User: A phenylalanine sits on one helix of my target, and side chains from two helices of an 82-residue minibinder pack against it. The target is a TerB family tellurite resistance protein from a Rhodothermales bacterium.

Target sequence: MSLDERLDDLAFLYVGLAHGSDGRLHFNEFTQIADHLRRWQRPSDSRDVLELVENAIANYDANRVEDAVVRLATGLSGRERAGVMEDLSEIALADRRFLREEAVYILWVSRRWGIGQSDASGSFSTVLRAALAGF

Starting binder: MNRFEFIKEGIEKLMARVEQGEYDPEESIEQLQKIVKHLLDDEEDREEYMERFEEAVENNDKEEMLKVLKELLEIVEEKENQ

Predicted complex (target, then binder):
């Protein structure tokens, strides 16, 4: 059975958005992250997604998140990176308390992955528009 | 926090909204779906709790809504102690 290191990196990436902004996750963020990770999980990877989220929370580290962003830049296709930007944006917008810190985080990832406004749609375009307008 | 602490938080917040009479039917059903999806392994058990809760919401049966949530909270506490 092969491990999908992308899934571990995605767990840290998604937790980094919620944890790094106010240092605390709630039920809705936890379930959103778990649901998004399940969509990325390959059939050959039988790991418990909830354990991956719990591990990313327990071992939260800004350097680990940065490492995840770097590895995913080459481990994901352009289309896949756009999908992850949509995921991040959906998580950020779901709690109705969209924070400047979340926008900064999403922009930081987009910059690292070379994804700009012309590539943005859906929730990601909403985040970009809010960030440009100023909070 | 582990999954049971998160799920317990979700249940308790929904209970508080139901107790106060300040719940939105559609949002409450969505919240219960998230709770049972992440708490219960058996699809048939998930369906049974969903049907009970949906019916209680339709009938504006606050007592039955709270009963469902208390039963799920007991399951969380039991699983947390294993």
């Amino acid at each position: 059975m092969s491990l999908d290191e992308r899934l571990d990196d995605l767990a840290f990436l998604y937790v980094g958005l919620a944890h790094g902004s106010d240092g605390r996750l709630h039920f809705n963020e936890f379930t959103q992250i778990a649901d998004h990770l399940r969509r990325w999980q390959r059939p050959s990877d039988s790991r418990d997604v909830l354990e991956l989220v719990e591990n990313a929370i327990a071992n939260y580290d800004a350097n680990r998140v940065e490492d995840a962003v770097v590895r995913l830049a080459t481990g994901l296709s352009g289309r896949e990176r756009a999908g992850v930007m949509e995921d991040l944006s959906e998580i950020a917008l779901a709690d109705r308390r969209f924070l400047r810190e979340e926008a900064v985080y999403i922009l930081w990832v987009s910059r690292r992955w070379g994804i700009g406004q012309s590539d943005a749609s859906g929730s990601f375009s909403t985040v970009l528009r809010a960030a440009l307008a100023g909070f | 926090m582990n999954r049971f602490e998160f799920i317990k938080e979700g249940i308790e917040k929904l209970m508080a909204r139901v107790e106060q009479g300040e719940y939105d039917p559609e949002e409450s059903i969505e919240q219960l779906q998230k709770i049972v999806k992440h708490l219960l392994d058996d699809e048939e058990d998930r369906e049974e709790y969903m049907e009970r809760f949906e019916e209680a919401v339709e009938n504006n049966d606050k007592e039955e809504m709270l009963k469902v949530l208390k039963e799920l909270l007991e399951i969380v506490e039991e699983k947390e102690n294993q």

How do the two fit together?

Advisor: Every statement about binding here rests on a computed assessment of the interface, and the structures too are modelled, not measured.

That phenylalanine is target F27, and binder F6, K34 and I35 all lie against it. On the binder's first helix, R3 forms salt bridges with target D48 and E54, while E9 hydrogen-bonds to target H26 and the backbone of F27. On the second helix, Q31, K37 and H38 make polar contacts along the target stretch from N28 to R38. Each variant is compared with the baseline, meaning the best design so far.

User: What does F to W at position 6 of the binder do?

Advisor: F6, on the first helix, nestles among target L25, H26, F27, F30 and I57. With tryptophan, predicted binding is much weaker. The variant has no reliable placement on the target, so its contacts cannot be read. The larger double ring may not fit this mostly hydrophobic pocket.

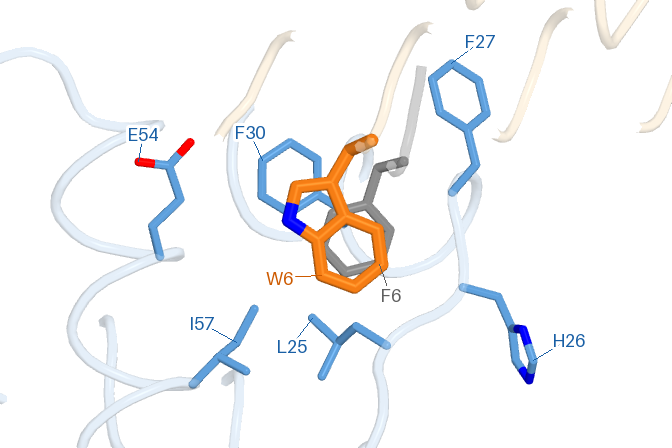
F to W at position 6, with the old side chain in gray, the new one in orange and target L25, H26, F27, F30, E54 and I57 in blue. Only one of the repeated predictions is pictured each time, with dashes for its possible hydrogen bonds; only those that persist from model to model count as bonds in the text.

User: And K to Y at position 34?

Advisor: Binder K34, on the second helix, rests against target F27. The predicted effect is strongly negative, and no dependable bound arrangement emerges. Lysine can lay its flexible carbon chain along an aromatic ring, and a rigid tyrosine may be unable to follow the same path.

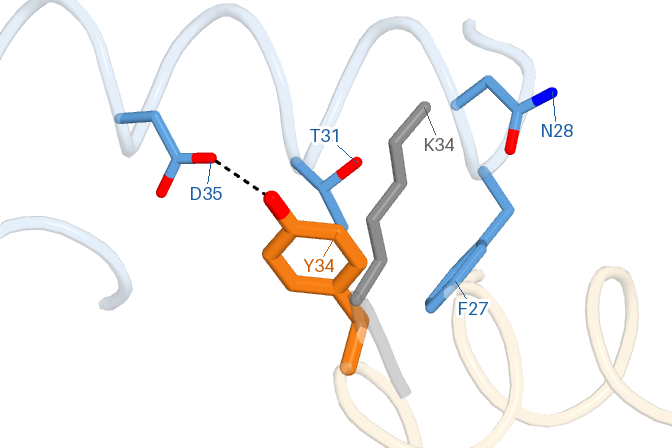
K to Y at position 34, near target F27, N28, T31 and D35.

User: How about E to V at position 27?

Advisor: Binder E27, also on the second helix, makes a salt bridge with target R96. Predicted binding is about the same with valine, and the baseline stays. V27 has no lasting contact with the target, which suggests that the salt bridge contributes little overall.

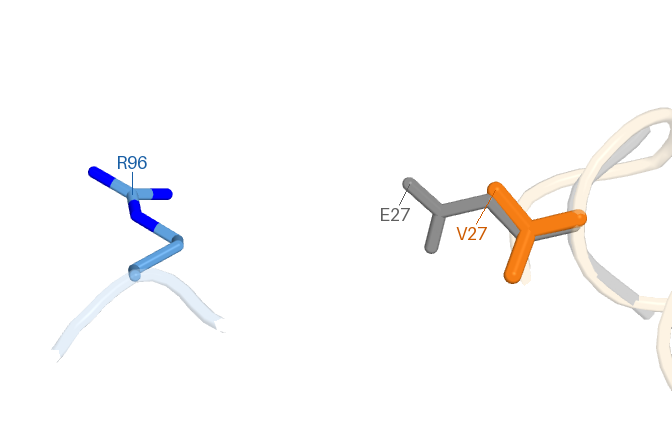
E to V at position 27, shown with target R96.

User: What if N to Q at position 2 is combined with K to Y at position 34?

Advisor: Binder N2, in the loop before the first helix, only grazes target E54, while K34 lies on target F27. This variant is a far poorer predicted binder, with no trustworthy pose. The tyrosine does the same alone, so it could account for the loss, and the glutamine does not rescue it.

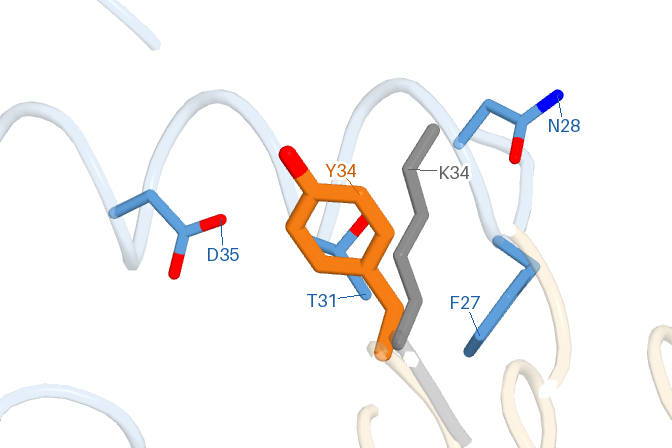
K to Y at position 34, with the variant laid onto the earlier design's pose beside target F27, N28, T31 and D35.

User: What happens with K to F at position 13?

Advisor: Binder K13, on the first helix, just brushes target H26. The variant comes out behind in the prediction. F13 finds no steady partner. Elsewhere, binder Q31 trades its hydrogen bond to target N28 for packing against target F27, and binder R3 stops packing against target E54. The cost may come from these shifts.

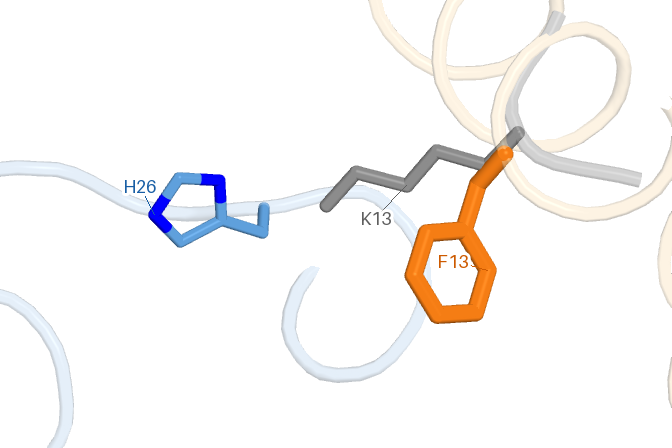
K to F at position 13, shown with target H26.

User: And F to M at position 6?

Advisor: This replaces the ring lodged among target L25, H26, F27, F30 and I57. Predicted binding is far weaker, and the binder's position becomes uncertain. Methionine and tryptophan are both hydrophobic, so the pocket seems to ask for something more specific, probably the size and flat shape of phenylalanine.

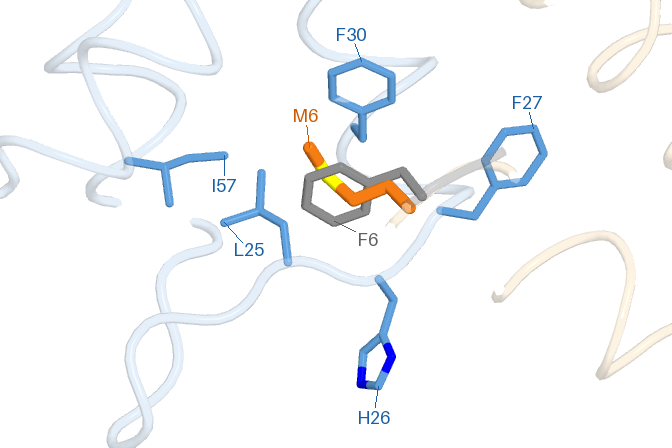
F to M at position 6, among target L25, H26, F27, F30 and I57.

User: What about M to F at position 1 with I to Y at position 35?

Advisor: Binder M1 lightly touches target L25, E54 and I57, and I35 on the second helix presses against target F27. The pair has a large negative predicted effect and leaves no credible complex to inspect. Tyrosine might crowd target F27, but neither substitution appears alone, so the loss cannot be assigned to either.

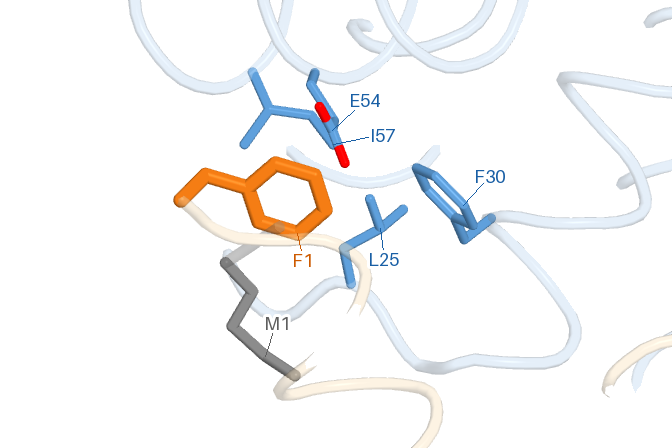
M to F at position 1, near target L25, F30, E54 and I57.

User: And E to D at position 5 together with K to R at position 34?

Advisor: Binder E5, on the first helix, has no regular target contact, and K34 leans on target F27. This variant is a better predicted binder and becomes the baseline, carrying both substitutions forward. D5 also stays clear of the target, while R34 keeps the contact with F27 and extends to target T31. Arginine's flexible stem and broad, flat end plausibly cover more of the target helix, though its share cannot be separated from that of D5.

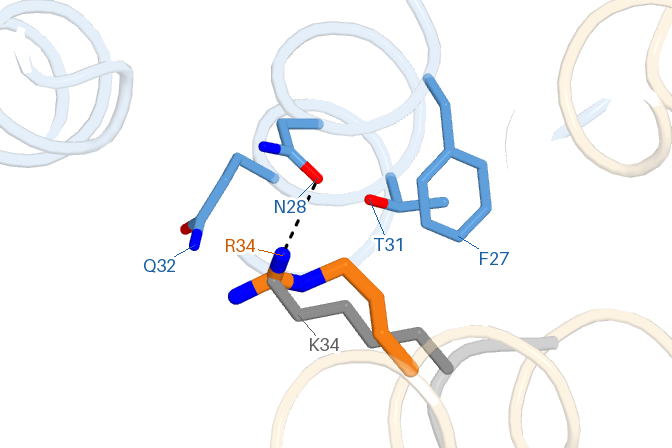
K to R at position 34, beside target F27, N28, T31 and Q32.

User: What does E to F at position 27 do?

Advisor: In this baseline, binder E27 both lies against target R96 and pairs with its charge. The prediction is essentially unchanged, so the substitution is not kept. The new ring only skims R96, again suggesting that the salt bridge is dispensable.

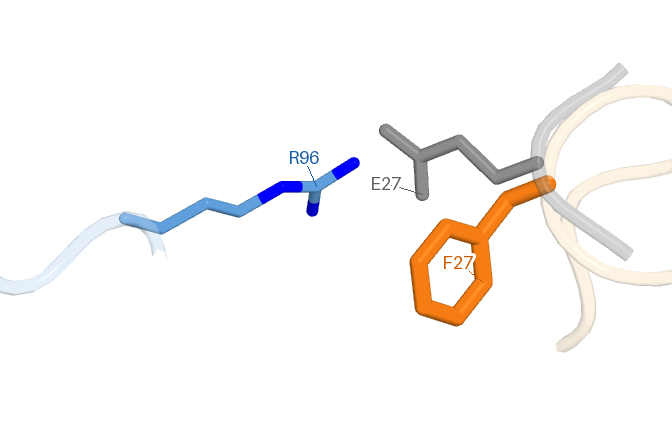
E to F at position 27, shown with target R96.

User: How does K to I at position 13 fare?

Advisor: Binder K13 still makes only glancing contact with target H26. Predicted binding is weaker with isoleucine. I13 does not engage the target, and binder Q31 again gives up its hydrogen bond to target N28 and settles against target F27. Both hydrophobic replacements bring this shift, so lysine may indirectly help preserve the polar contact.

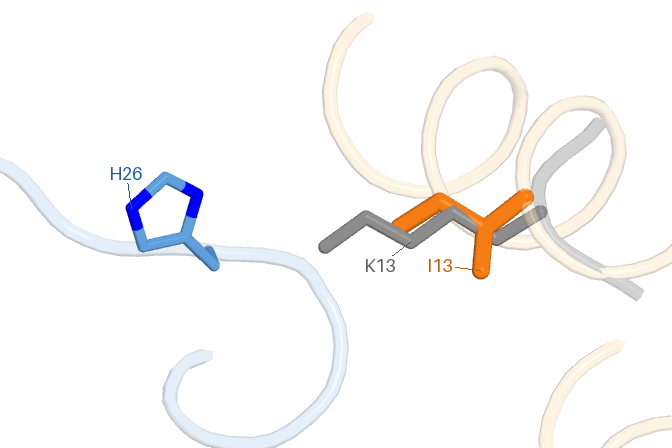
K to I at position 13, shown with target H26.

User: What about Q to E at position 31 plus K to L at position 37?

Advisor: Binder Q31 hydrogen-bonds to target N28. Binder K37 forms a salt bridge with target D35, although it also sits near the positive charge of target R38. The variant comes out far behind in the prediction. E31 merely grazes target F27, L37 scarcely reaches D35, and binder I7 gains packing against F27. Losing both polar links probably outweighs any relief of charge repulsion, but their separate costs are unknown.

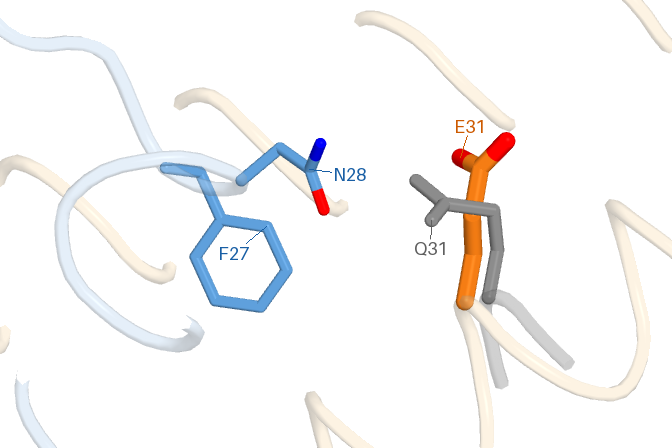
Q to E at position 31, near target F27 and N28.

User: And E to W at position 27?

Advisor: Binder E27 has its packing and salt bridge with target R96. The predicted effect is positive, and W27 joins the baseline. The contacts do not explain why: tryptophan has no steady target partner, and binder R34 loses its packing against target T31. Since valine and phenylalanine change little here, simply removing the negative charge seems insufficient.

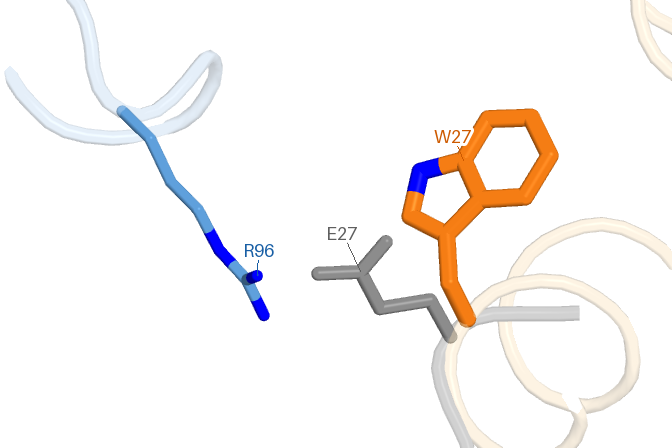
E to W at position 27, shown with target R96.

User: What happens with R to E at position 17?

Advisor: Binder R17, on the first helix, makes no persistent contact with the target. The variant is about level with the baseline in the prediction and is not carried forward. E17 does form a salt bridge with target R96, binder W27 packs against that arginine, and binder R34 gains packing and a backbone hydrogen bond with target T31. Added contacts need not help, perhaps because polar groups give up favorable interactions with water to make them.

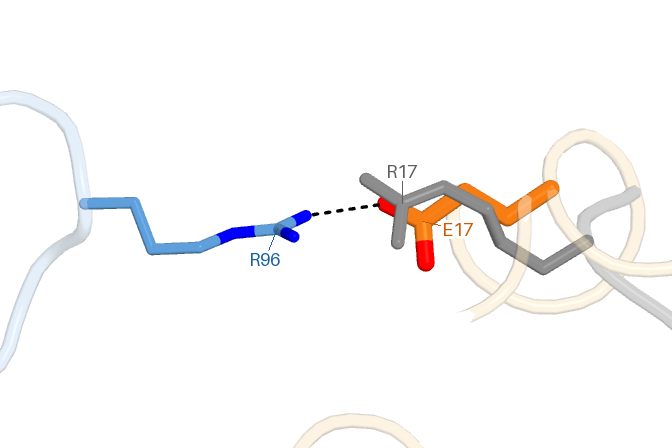
R to E at position 17, shown with target R96.

User: How about R to L at position 3 with F to M at position 6?

Advisor: Binder R3 lies along target F30, L50 and E54, pairs with the charges of D48 and E54, and hydrogen-bonds to E54 through its backbone. F6 fills the neighboring pocket. Predicted binding is much weaker, with no reliable docking. Leucine cannot make the salt bridges, but methionine at position 6 is already very damaging alone, so the cost of losing R3 remains open.

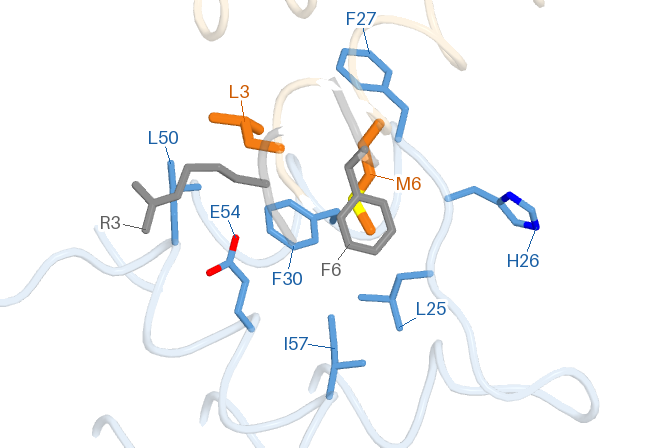
R to L at position 3 and F to M at position 6, among target L25, H26, F27, F30, L50, E54 and I57.

User: What does H to D at position 38 do?

Advisor: Binder H38, on the second helix, rests on target T31 and hydrogen-bonds to target D35 and R38. The result is a much poorer predicted binder. D38 hydrogen-bonds to T31, forms a salt bridge with R38 and touches target L50, while binder R34 and K37 gain some packing. However, binder E9 loses a salt bridge with target R24, and R34 loses its hydrogen bond to T31. A carboxylate may be costly so near the acidic D35 and nonpolar L50 of the target.

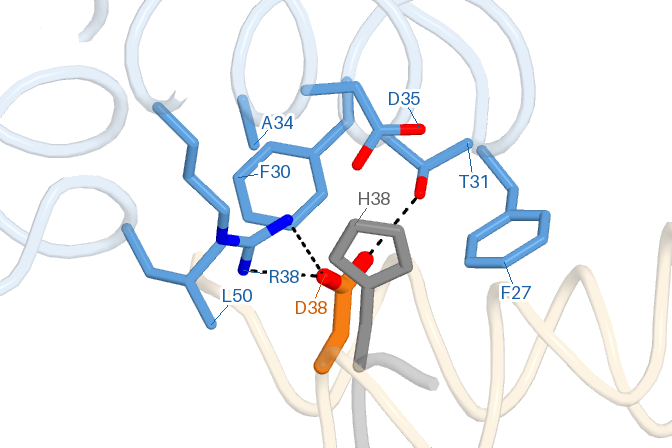
H to D at position 38, with target residues including T31, A34, D35, R38 and L50.

User: And H to F at position 38?

Advisor: The same histidine is replaced, with its packing on target T31 and hydrogen bonds to target D35 and R38. Predicted binding is stronger, and F38 enters the baseline. The ring lies against target T31, A34, D35 and L50, and binder R34 regains its packing on T31. Taken with the aspartate result, this suggests that the patch rewards nonpolar coverage more than hydrogen bonds.

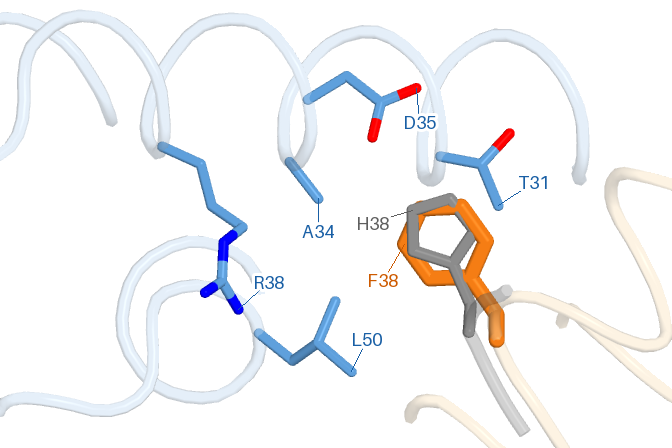
H to F at position 38, beside target T31, A34, D35, R38 and L50.

User: What about M to E at position 1 with K to A at position 62?

Advisor: Binder M1 now brushes target L25 and E54, and K62 on the fourth helix has no steady target contact. The predicted effect is neutral, so neither substitution is kept. E1 forms a salt bridge with target R24, and A62 remains uninvolved. A charge pair at a presumably mobile chain end may be worth little.

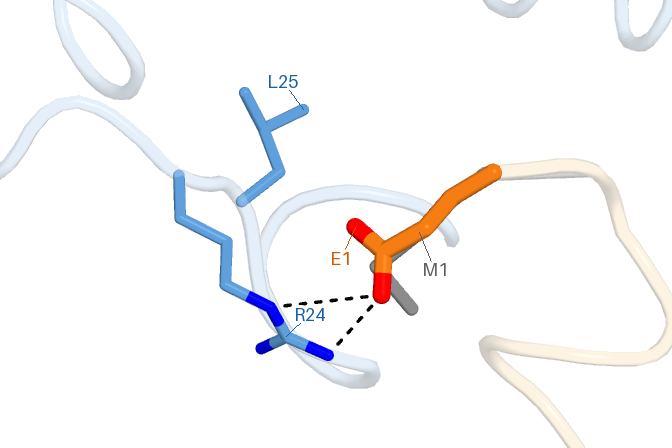
M to E at position 1, near target R24 and L25.

User: Which design is best overall?

Advisor: It carries E to D at position 5, E to W at position 27, K to R at position 34 and H to F at position 38. Its predicted binding is much stronger than the starting binder's, and its interface is modelled with confidence.

Final binder: MNRFDFIKEGIEKLMARVEQGEYDPEWSIEQLQRIVKFLLDDEEDREEYMERFEEAVENNDKEEMLKVLKELLEIVEEKENQ

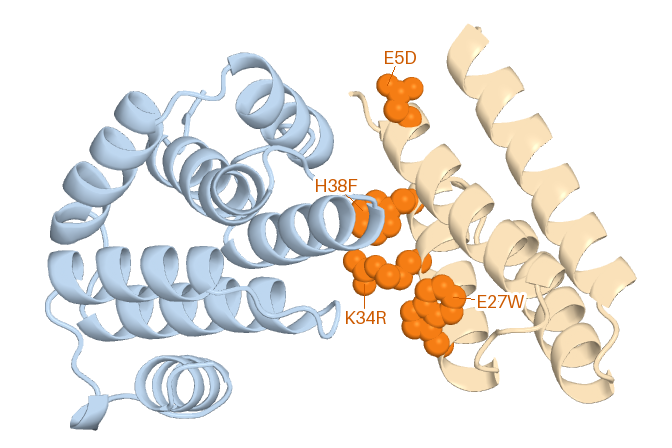
The whole final complex, with the target in pale blue, the binder in pale orange and the side chains that differ from the start as orange spheres.

User: So what does this target want from a binder?

Advisor: The predictions favor phenylalanine at two binder positions: 6, in the pocket beside target F27 and F30, and 38, over target T31, A34 and L50. They also favor R34 and I35 around target F27, with polar links from binder R3, E9, Q31 and K37, though support for these comes from contacts or paired substitutions. Tryptophan is preferred at binder position 27 for unclear reasons.

They weigh against tryptophan or methionine at position 6, tyrosine at 34, aspartate at 38, hydrophobic replacements for K13, and giving up the polar contacts at 31 and 37 together. Extra salt bridges to target R24 or R96 bring no evident gain. Above all, the predictions favor closely fitting side chains along the target helix that carries F27, with the flanking polar links kept in place.